# A nanobody against an actinomycete monooxygenase

The binder covers a helical surface, part positively charged and part hydrophobic, on an antibiotic biosynthesis monooxygenase from Actinomycetes (possibly one domain of it). All structures and binding outcomes here are computer predictions, not measurements.

Target: MIVRMWEATIAPGRYDEAVEWVRRDLVKRALFTAGCMAAEILVHEGSPASVVLLTRWDVAPVFAEGPPDGMFVRARAQHLQTLRPDIA

Starting nanobody: QVQLVESGGGLVQAGGSLRLSCAASGLTGSIILAGWFRQAPGKEREFVAAIWLSGITDYADSVKGRFTISRDNSKNTQYLQMNSLKPEDTAVYYCAAVERRRGDGGSTATYWGQGTQVTVSS

Structure prediction before any mutation:
Amino acid sequence: MIVRMWEATIAPGRYDEAVEWVRRDLVKRALFTAGCMAAEILVHEGSPASVVLLTRWDVAPVFAEGPPDGMFVRARAQHLQTLRPDIA
Amino acid sequence: QVQLVESGGGLVQAGGSLRLSCAASGLTGSIILAGWFRQAPGKEREFVAAIWLSGITDYADSVKGRFTISRDNSKNTQYLQMNSLKPEDTAVYYCAAVERRRGDGGSTATYWGQGTQVTVSS
Repeated sequence: MIVRMWEATIAPGRYDEAVEWVRRDLVKRALFTAGCMAAEILVHEGSPASVVLLTRWDVAPVFAEGPPDGMFVRARAQHLQTLRPDIA
Repeated sequence: QVQLVESGGGLVQAGGSLRLSCAASGLTGSIILAGWFRQAPGKEREFVAAIWLSGITDYADSVKGRFTISRDNSKNTQYLQMNSLKPEDTAVYYCAAVERRRGDGGSTATYWGQGTQVTVSS
């Protein structure tokens, strides 16, 4: 089980637009990518605002978020492995 | 468990029409996103159309104006009406559905059909 964490800082004044793009375009493309098993969106309405998309996969995906130009001031993705708290 | 079964594929002449169906069974929750993809020989699978639970639809540019996705929530069935078919529409068409599972905090699961062949002859 792999978690892909995509995190991005939203450009000033573009919060609603960016969140809508994540909810509709990005999540759609992720959920329909082979091996995708879950998606969860996390947001922070700060200055600057940010968004995180967590997706779960059976194997590390070949996937590109491809954000629109100027919607985010920075973004990155990483793949995480799940650990249980009581691992012996 | 959850199964998606496509039907309606076949051989059709260019300019003709086909209607694909995809019936879902074994669901424990609601389908929040339904879609169609296709794969031609020697090419990667590509997005064709999607419909959200809200009724919002998305289409690949190559099919806009010719294809229409719809769904019947009472039957857990989605449809792809394909009009003005071209030889380049020849592919195996796969349906996909995203279920939001009941009772697990809103987690989703994605299911795929086995595909149905569409062949458009000139």

Numbering runs sequentially along each chain, not by an antibody scheme. Initially, the binder's CDR2 faces target Arg24 and Lys28, while CDR1, CDR3 and the framework gather around target Phe32. Every mutation is in the binder, and each mutant is made from and compared with the working design, the best so far.

## CDR1 and CDR3

Assume p.Ser30Pro + p.Ser107Arg are introduced, replacing CDR1 and CDR3 serines that have no steady target contact. Is binding predicted to drop?

Result: No, it is predicted to rise, and this becomes the working design. Arg107 packs against target Met1 and Met37, and the backbone of binder Thr57 gains a hydrogen bond to target Arg24. Pro30 makes no lasting contact. Arginine's reach may help, but neither mutation is tested alone.

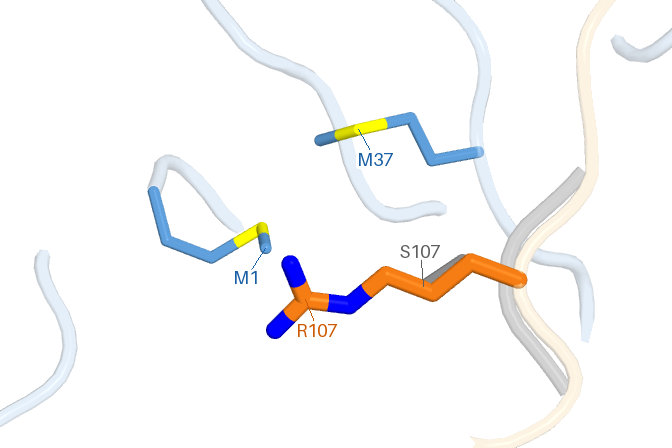
p.Ser107Arg near target Met1 and Met37, with the old binder laid onto the new pose (old side chain gray, new orange, target blue). These views use one predicted model apiece and draw its polar contacts as dashes; the text counts only contacts that most of the models share.

In CDR3, Val98 packs against target Leu31 and Phe32, and Thr108 hydrogen-bonds to the backbone of target Met37. Does p.Val98Ala + p.Thr108Asp leave predicted binding intact?

Result: No, it greatly impairs it, leaving no reliable pose. Lost hydrophobic bulk, a charge beside methionine, or both could be responsible.

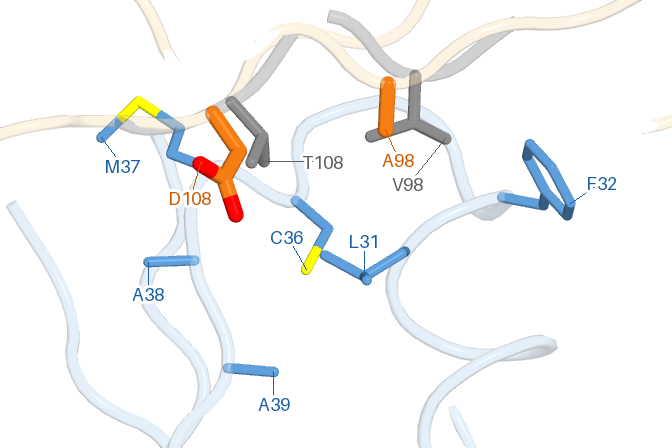
p.Val98Ala + p.Thr108Asp with target Leu31, Phe32 and Cys36 to Ala39.

Ala34 in CDR1 only grazes target Phe32. After p.Ala34Pro, is the binder predicted to attach better?

Result: No, less well. Proline grazes Phe32 too, so contacts do not explain the loss. Its ring may strain the binder's backbone.

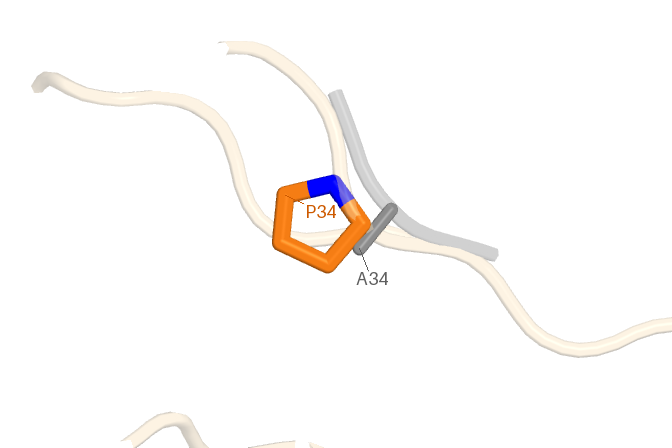
p.Ala34Pro, with no target residue close enough to be drawn.

## The basic patch and the strand

Asp58 in CDR2 forms salt bridges with target Arg24 and Lys28. Assume p.Asp58Tyr is introduced. Is binding predicted to drop?

Result: Yes, sharply, and the binder cannot be placed with confidence. A bulky, neutral ring presumably cannot replace a carboxylate that pairs with two positive charges.

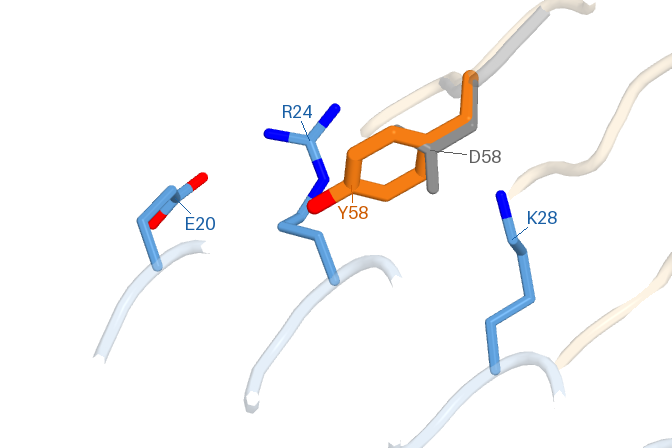
p.Asp58Tyr, laid onto the earlier pose, with target Glu20, Arg24 and Lys28.

Thr108 bonds to the backbone of target Met37 through both its own backbone and its side chain. Does p.Thr108Leu leave predicted binding intact?

Result: Yes, and it improves it, giving a new working design. Leucine keeps the backbone pairing and packs against target Met37 and Ala38, although binder Trp52 loses target Val27 and binder Arg107 loses target Met1. Nonpolar packing seems to suit this strand better than a hydroxyl does.

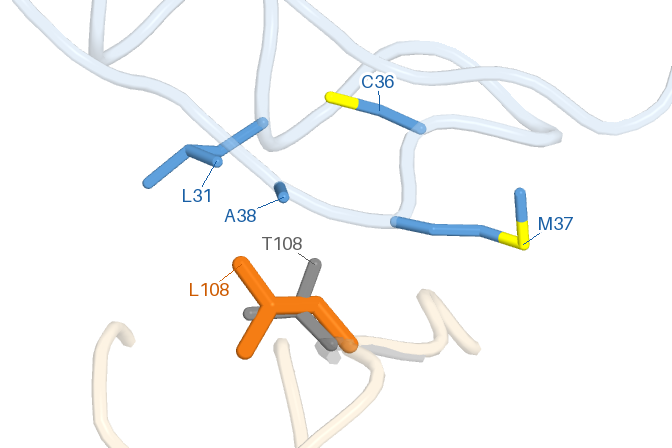
p.Thr108Leu with target Leu31, Cys36, Met37 and Ala38.

Thr110 in CDR3 hydrogen-bonds to the backbone of target Leu31 and lies against Phe32. After p.Thr110Ser, is the binder predicted to attach better?

Result: Yes, and the mutation is carried forward. Serine keeps the Phe32 contact but loses the hydrogen bond, and binder Trp52 loses touch with Leu31. These changes do not account for the gain.

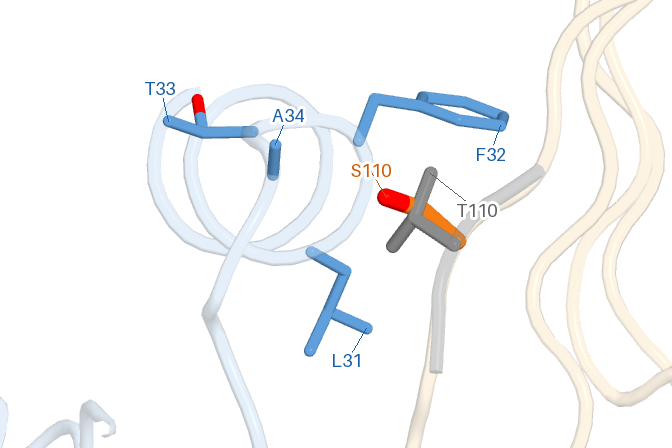
p.Thr110Ser with target Leu31, Phe32, Thr33 and Ala34.

Leu108 pairs backbones with target Met37 and packs against Met37 and Ala38. Assume p.Leu108Gly is introduced. Is binding predicted to drop?

Result: Yes. The backbone bond survives and binder Trp52 regains target Val27, but the packing at 108 disappears. Glycine may also loosen the loop.

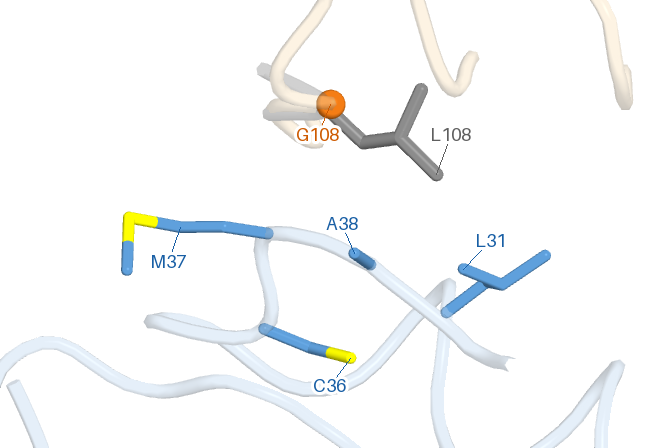
p.Leu108Gly with target Leu31, Cys36, Met37 and Ala38.

Ala50 in CDR2 barely reaches target Lys28 and Phe32. Does p.Ala50Asp leave predicted binding intact?

Result: Yes, essentially untouched, so the working design stands. Asp50 forms a salt bridge with Lys28, and binder Trp52 gains target Leu31. However, binder Phe47 loses Lys28, binder Trp52 and Ile56 lose target Arg24, and binder Lys64 sits near that arginine's like charge. Gains and losses appear to cancel.

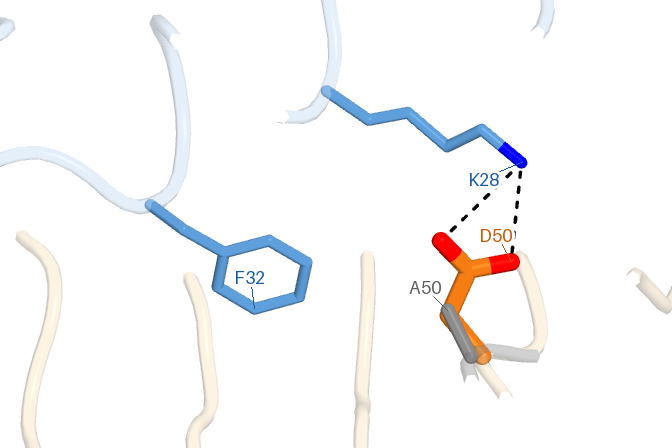
p.Ala50Asp with target Lys28 and Phe32.

Leu108 still rests on target Met37 and Ala38. After p.Leu108Ala, is the binder predicted to attach better?

Result: No, about as before, and leucine stays. Alanine retains the backbone bond and Met37 packing, while binder Trp52 picks up target Val27. Given glycine's result, even a methyl group seems sufficient here.

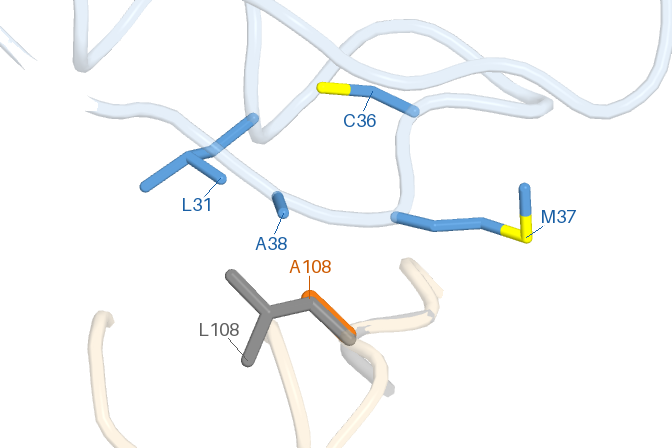
p.Leu108Ala with target Leu31, Cys36, Met37 and Ala38.

## Along the helix and its edges

Leu33 in CDR1 packs against target Lys28, Leu31 and Phe32, while Asp58 bridges Arg24 and Lys28. Assume p.Leu33Phe + p.Asp58Glu are introduced. Is binding predicted to drop?

Result: Yes, steeply, with no dependable pose. Both mutations preserve the general chemistry but add size, so crowding is plausible. Their effects cannot be separated.

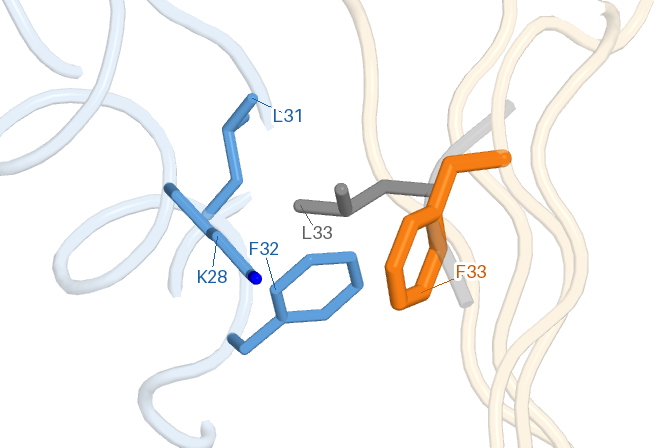
p.Leu33Phe with target Lys28, Leu31 and Phe32.

Gly35 in CDR1 just brushes target Phe32. Does p.Gly35Trp leave predicted binding intact?

Result: No, it severely impairs it, and the binder's placement becomes uncertain. The large indole probably takes up space that Phe32 needs.

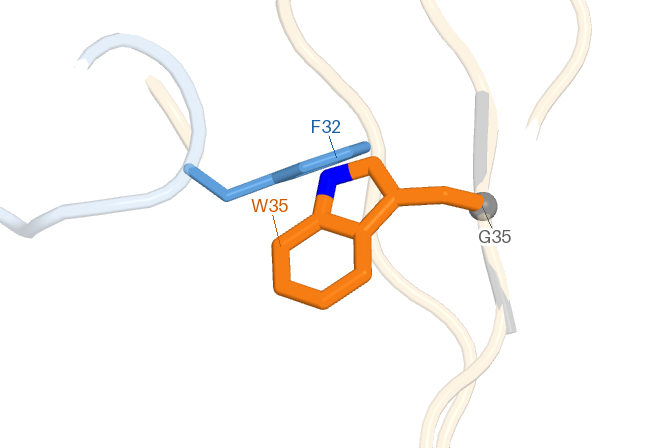
p.Gly35Trp, laid onto the earlier pose, with target Phe32.

Trp52 in CDR2 lies against target Arg24 and Lys28. After p.Trp52Glu, is the binder predicted to attach better?

Result: No, far less well. Glutamate forms salt bridges with both residues, but the pose shifts, and binder Leu33, Phe47 and Ile56 lose contacts on the helix. Binder Leu108 gains a backbone bond to target Ala39, and binder Arg107 pairs with target Glu40 while nearing the like-charged target Arg56. The indole's broad face, resting on long basic side chains, seems more valuable than another charge.

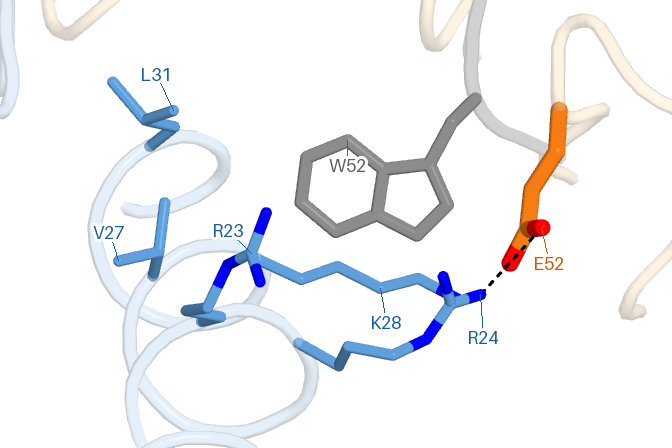
p.Trp52Glu with target Arg23, Arg24, Val27, Lys28 and Leu31.

Leu108 holds target Met37 and Ala38, and Ser110 touches target Phe32. Assume p.Leu108Tyr + p.Ser110Pro are introduced. Is binding predicted to drop?

Result: Yes, heavily, in a shifted pose. Tyr108 meets target Val27 and Leu31 and pairs backbones with Ala39, while Pro110 meets target Leu31 and Met37. Binder Arg107 moves toward target Ala38, Glu40 and Arg56, and binder Leu33, Phe47 and Thr57 lose helix contacts. Either mutation could be pushing CDR3 out of register.

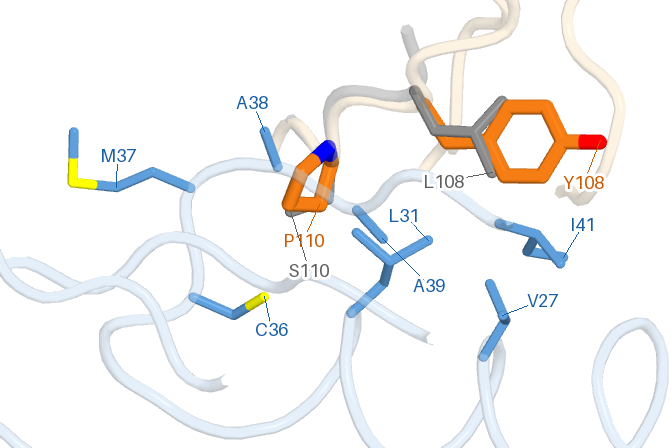
p.Leu108Tyr + p.Ser110Pro, with the old binder laid onto the new pose, near target Val27, Leu31, Cys36 to Ala39 and Ile41.

Ala34 makes only glancing contact with target Phe32. Does p.Ala34Ser leave predicted binding intact?

Result: Yes, with little change, and alanine stays. Serine is equally peripheral, and binder Trp52 gains target Leu31. This fits the idea that proline's difficulty lies in the backbone.

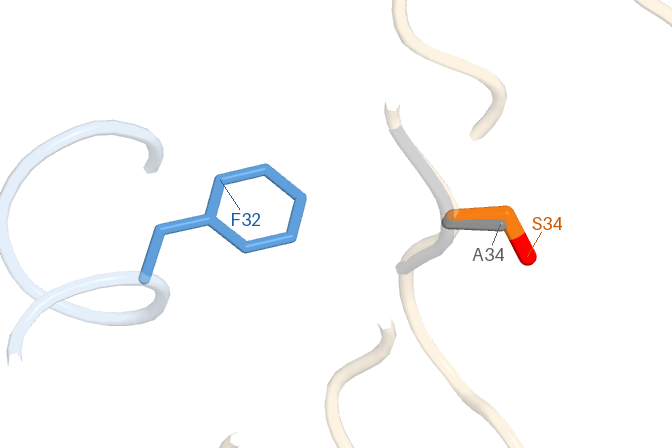
p.Ala34Ser with target Phe32.

Gly35 sits at the fringe of target Phe32. After p.Gly35Val, is the binder predicted to attach better?

Result: No, far less well, with no trustworthy pose. Since valine fares badly just as tryptophan does, there is probably little room for a side chain.

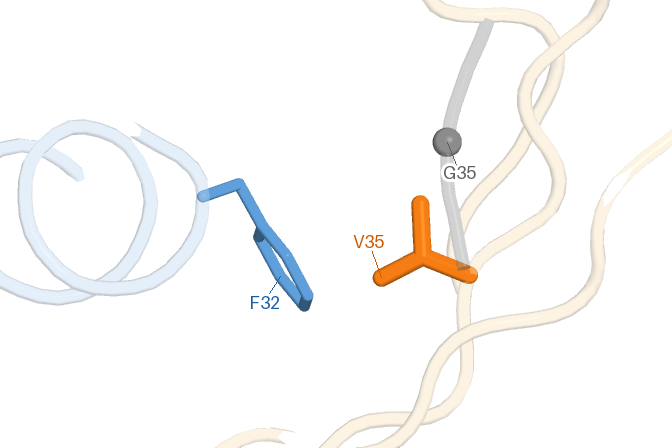
p.Gly35Val with target Phe32.

Asp58 pairs with target Arg24 and Lys28, and Ser110 rests on target Phe32. Assume p.Asp58Pro + p.Ser110Arg are introduced. Is binding predicted to drop?

Result: Yes, greatly, and no convincing pose emerges. Losing the salt bridges could suffice, as the tyrosine mutant suggests, so arginine's own effect is unknown.

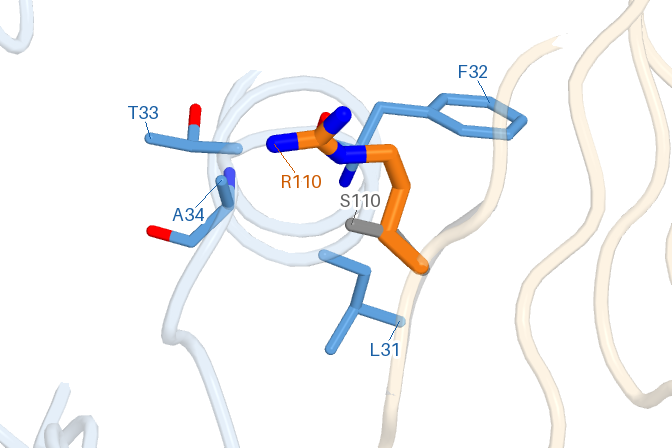
p.Ser110Arg, laid onto the earlier pose, with target Leu31, Phe32, Thr33 and Ala34.

## What this surface wants

The best design carries p.Ser30Pro + p.Ser107Arg + p.Thr108Leu + p.Thr110Ser. Its modelled interface is confident, and it is predicted to bind far better than the start.

Final nanobody: QVQLVESGGGLVQAGGSLRLSCAASGLTGPIILAGWFRQAPGKEREFVAAIWLSGITDYADSVKGRFTISRDNSKNTQYLQMNSLKPEDTAVYYCAAVERRRGDGGRLASYWGQGTQVTVSS

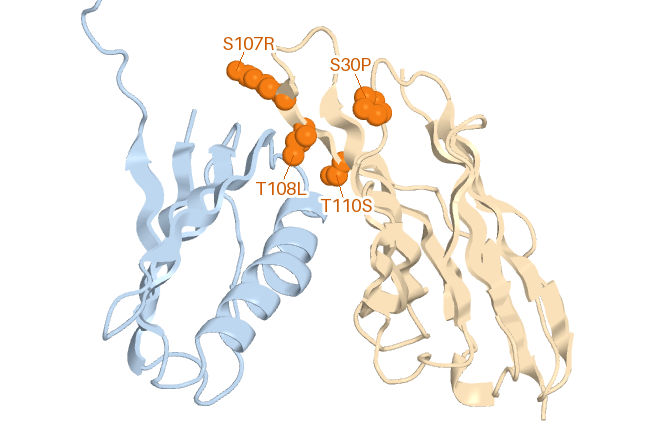
The final complex, target pale blue and binder pale orange, with side chains that differ from the start as orange spheres.

At target Arg24 and Lys28, the predictions favor aspartate at binder position 58 and a broad aromatic face at 52, supported by binder Phe47, Ile56 and the Thr57 backbone. Further acids at 50 or 52 add salt bridges without improving predicted binding.

Around target Phe32 and neighboring Leu31, they favor a close, mostly hydrophobic cradle of binder Leu33, Phe37, Ala96, Val98 and Trp112, though none of these is varied alone. Glycine suits 35, alanine or serine suits 34, and serine is preferred to threonine at 110.

At target Met37, they favor backbone pairing from binder position 108, with leucine or alanine for packing and Arg107 alongside.

They argue against bulk at 35, proline at 34, glycine at 108, and giving up either the aspartate at 58 or the tryptophan at 52.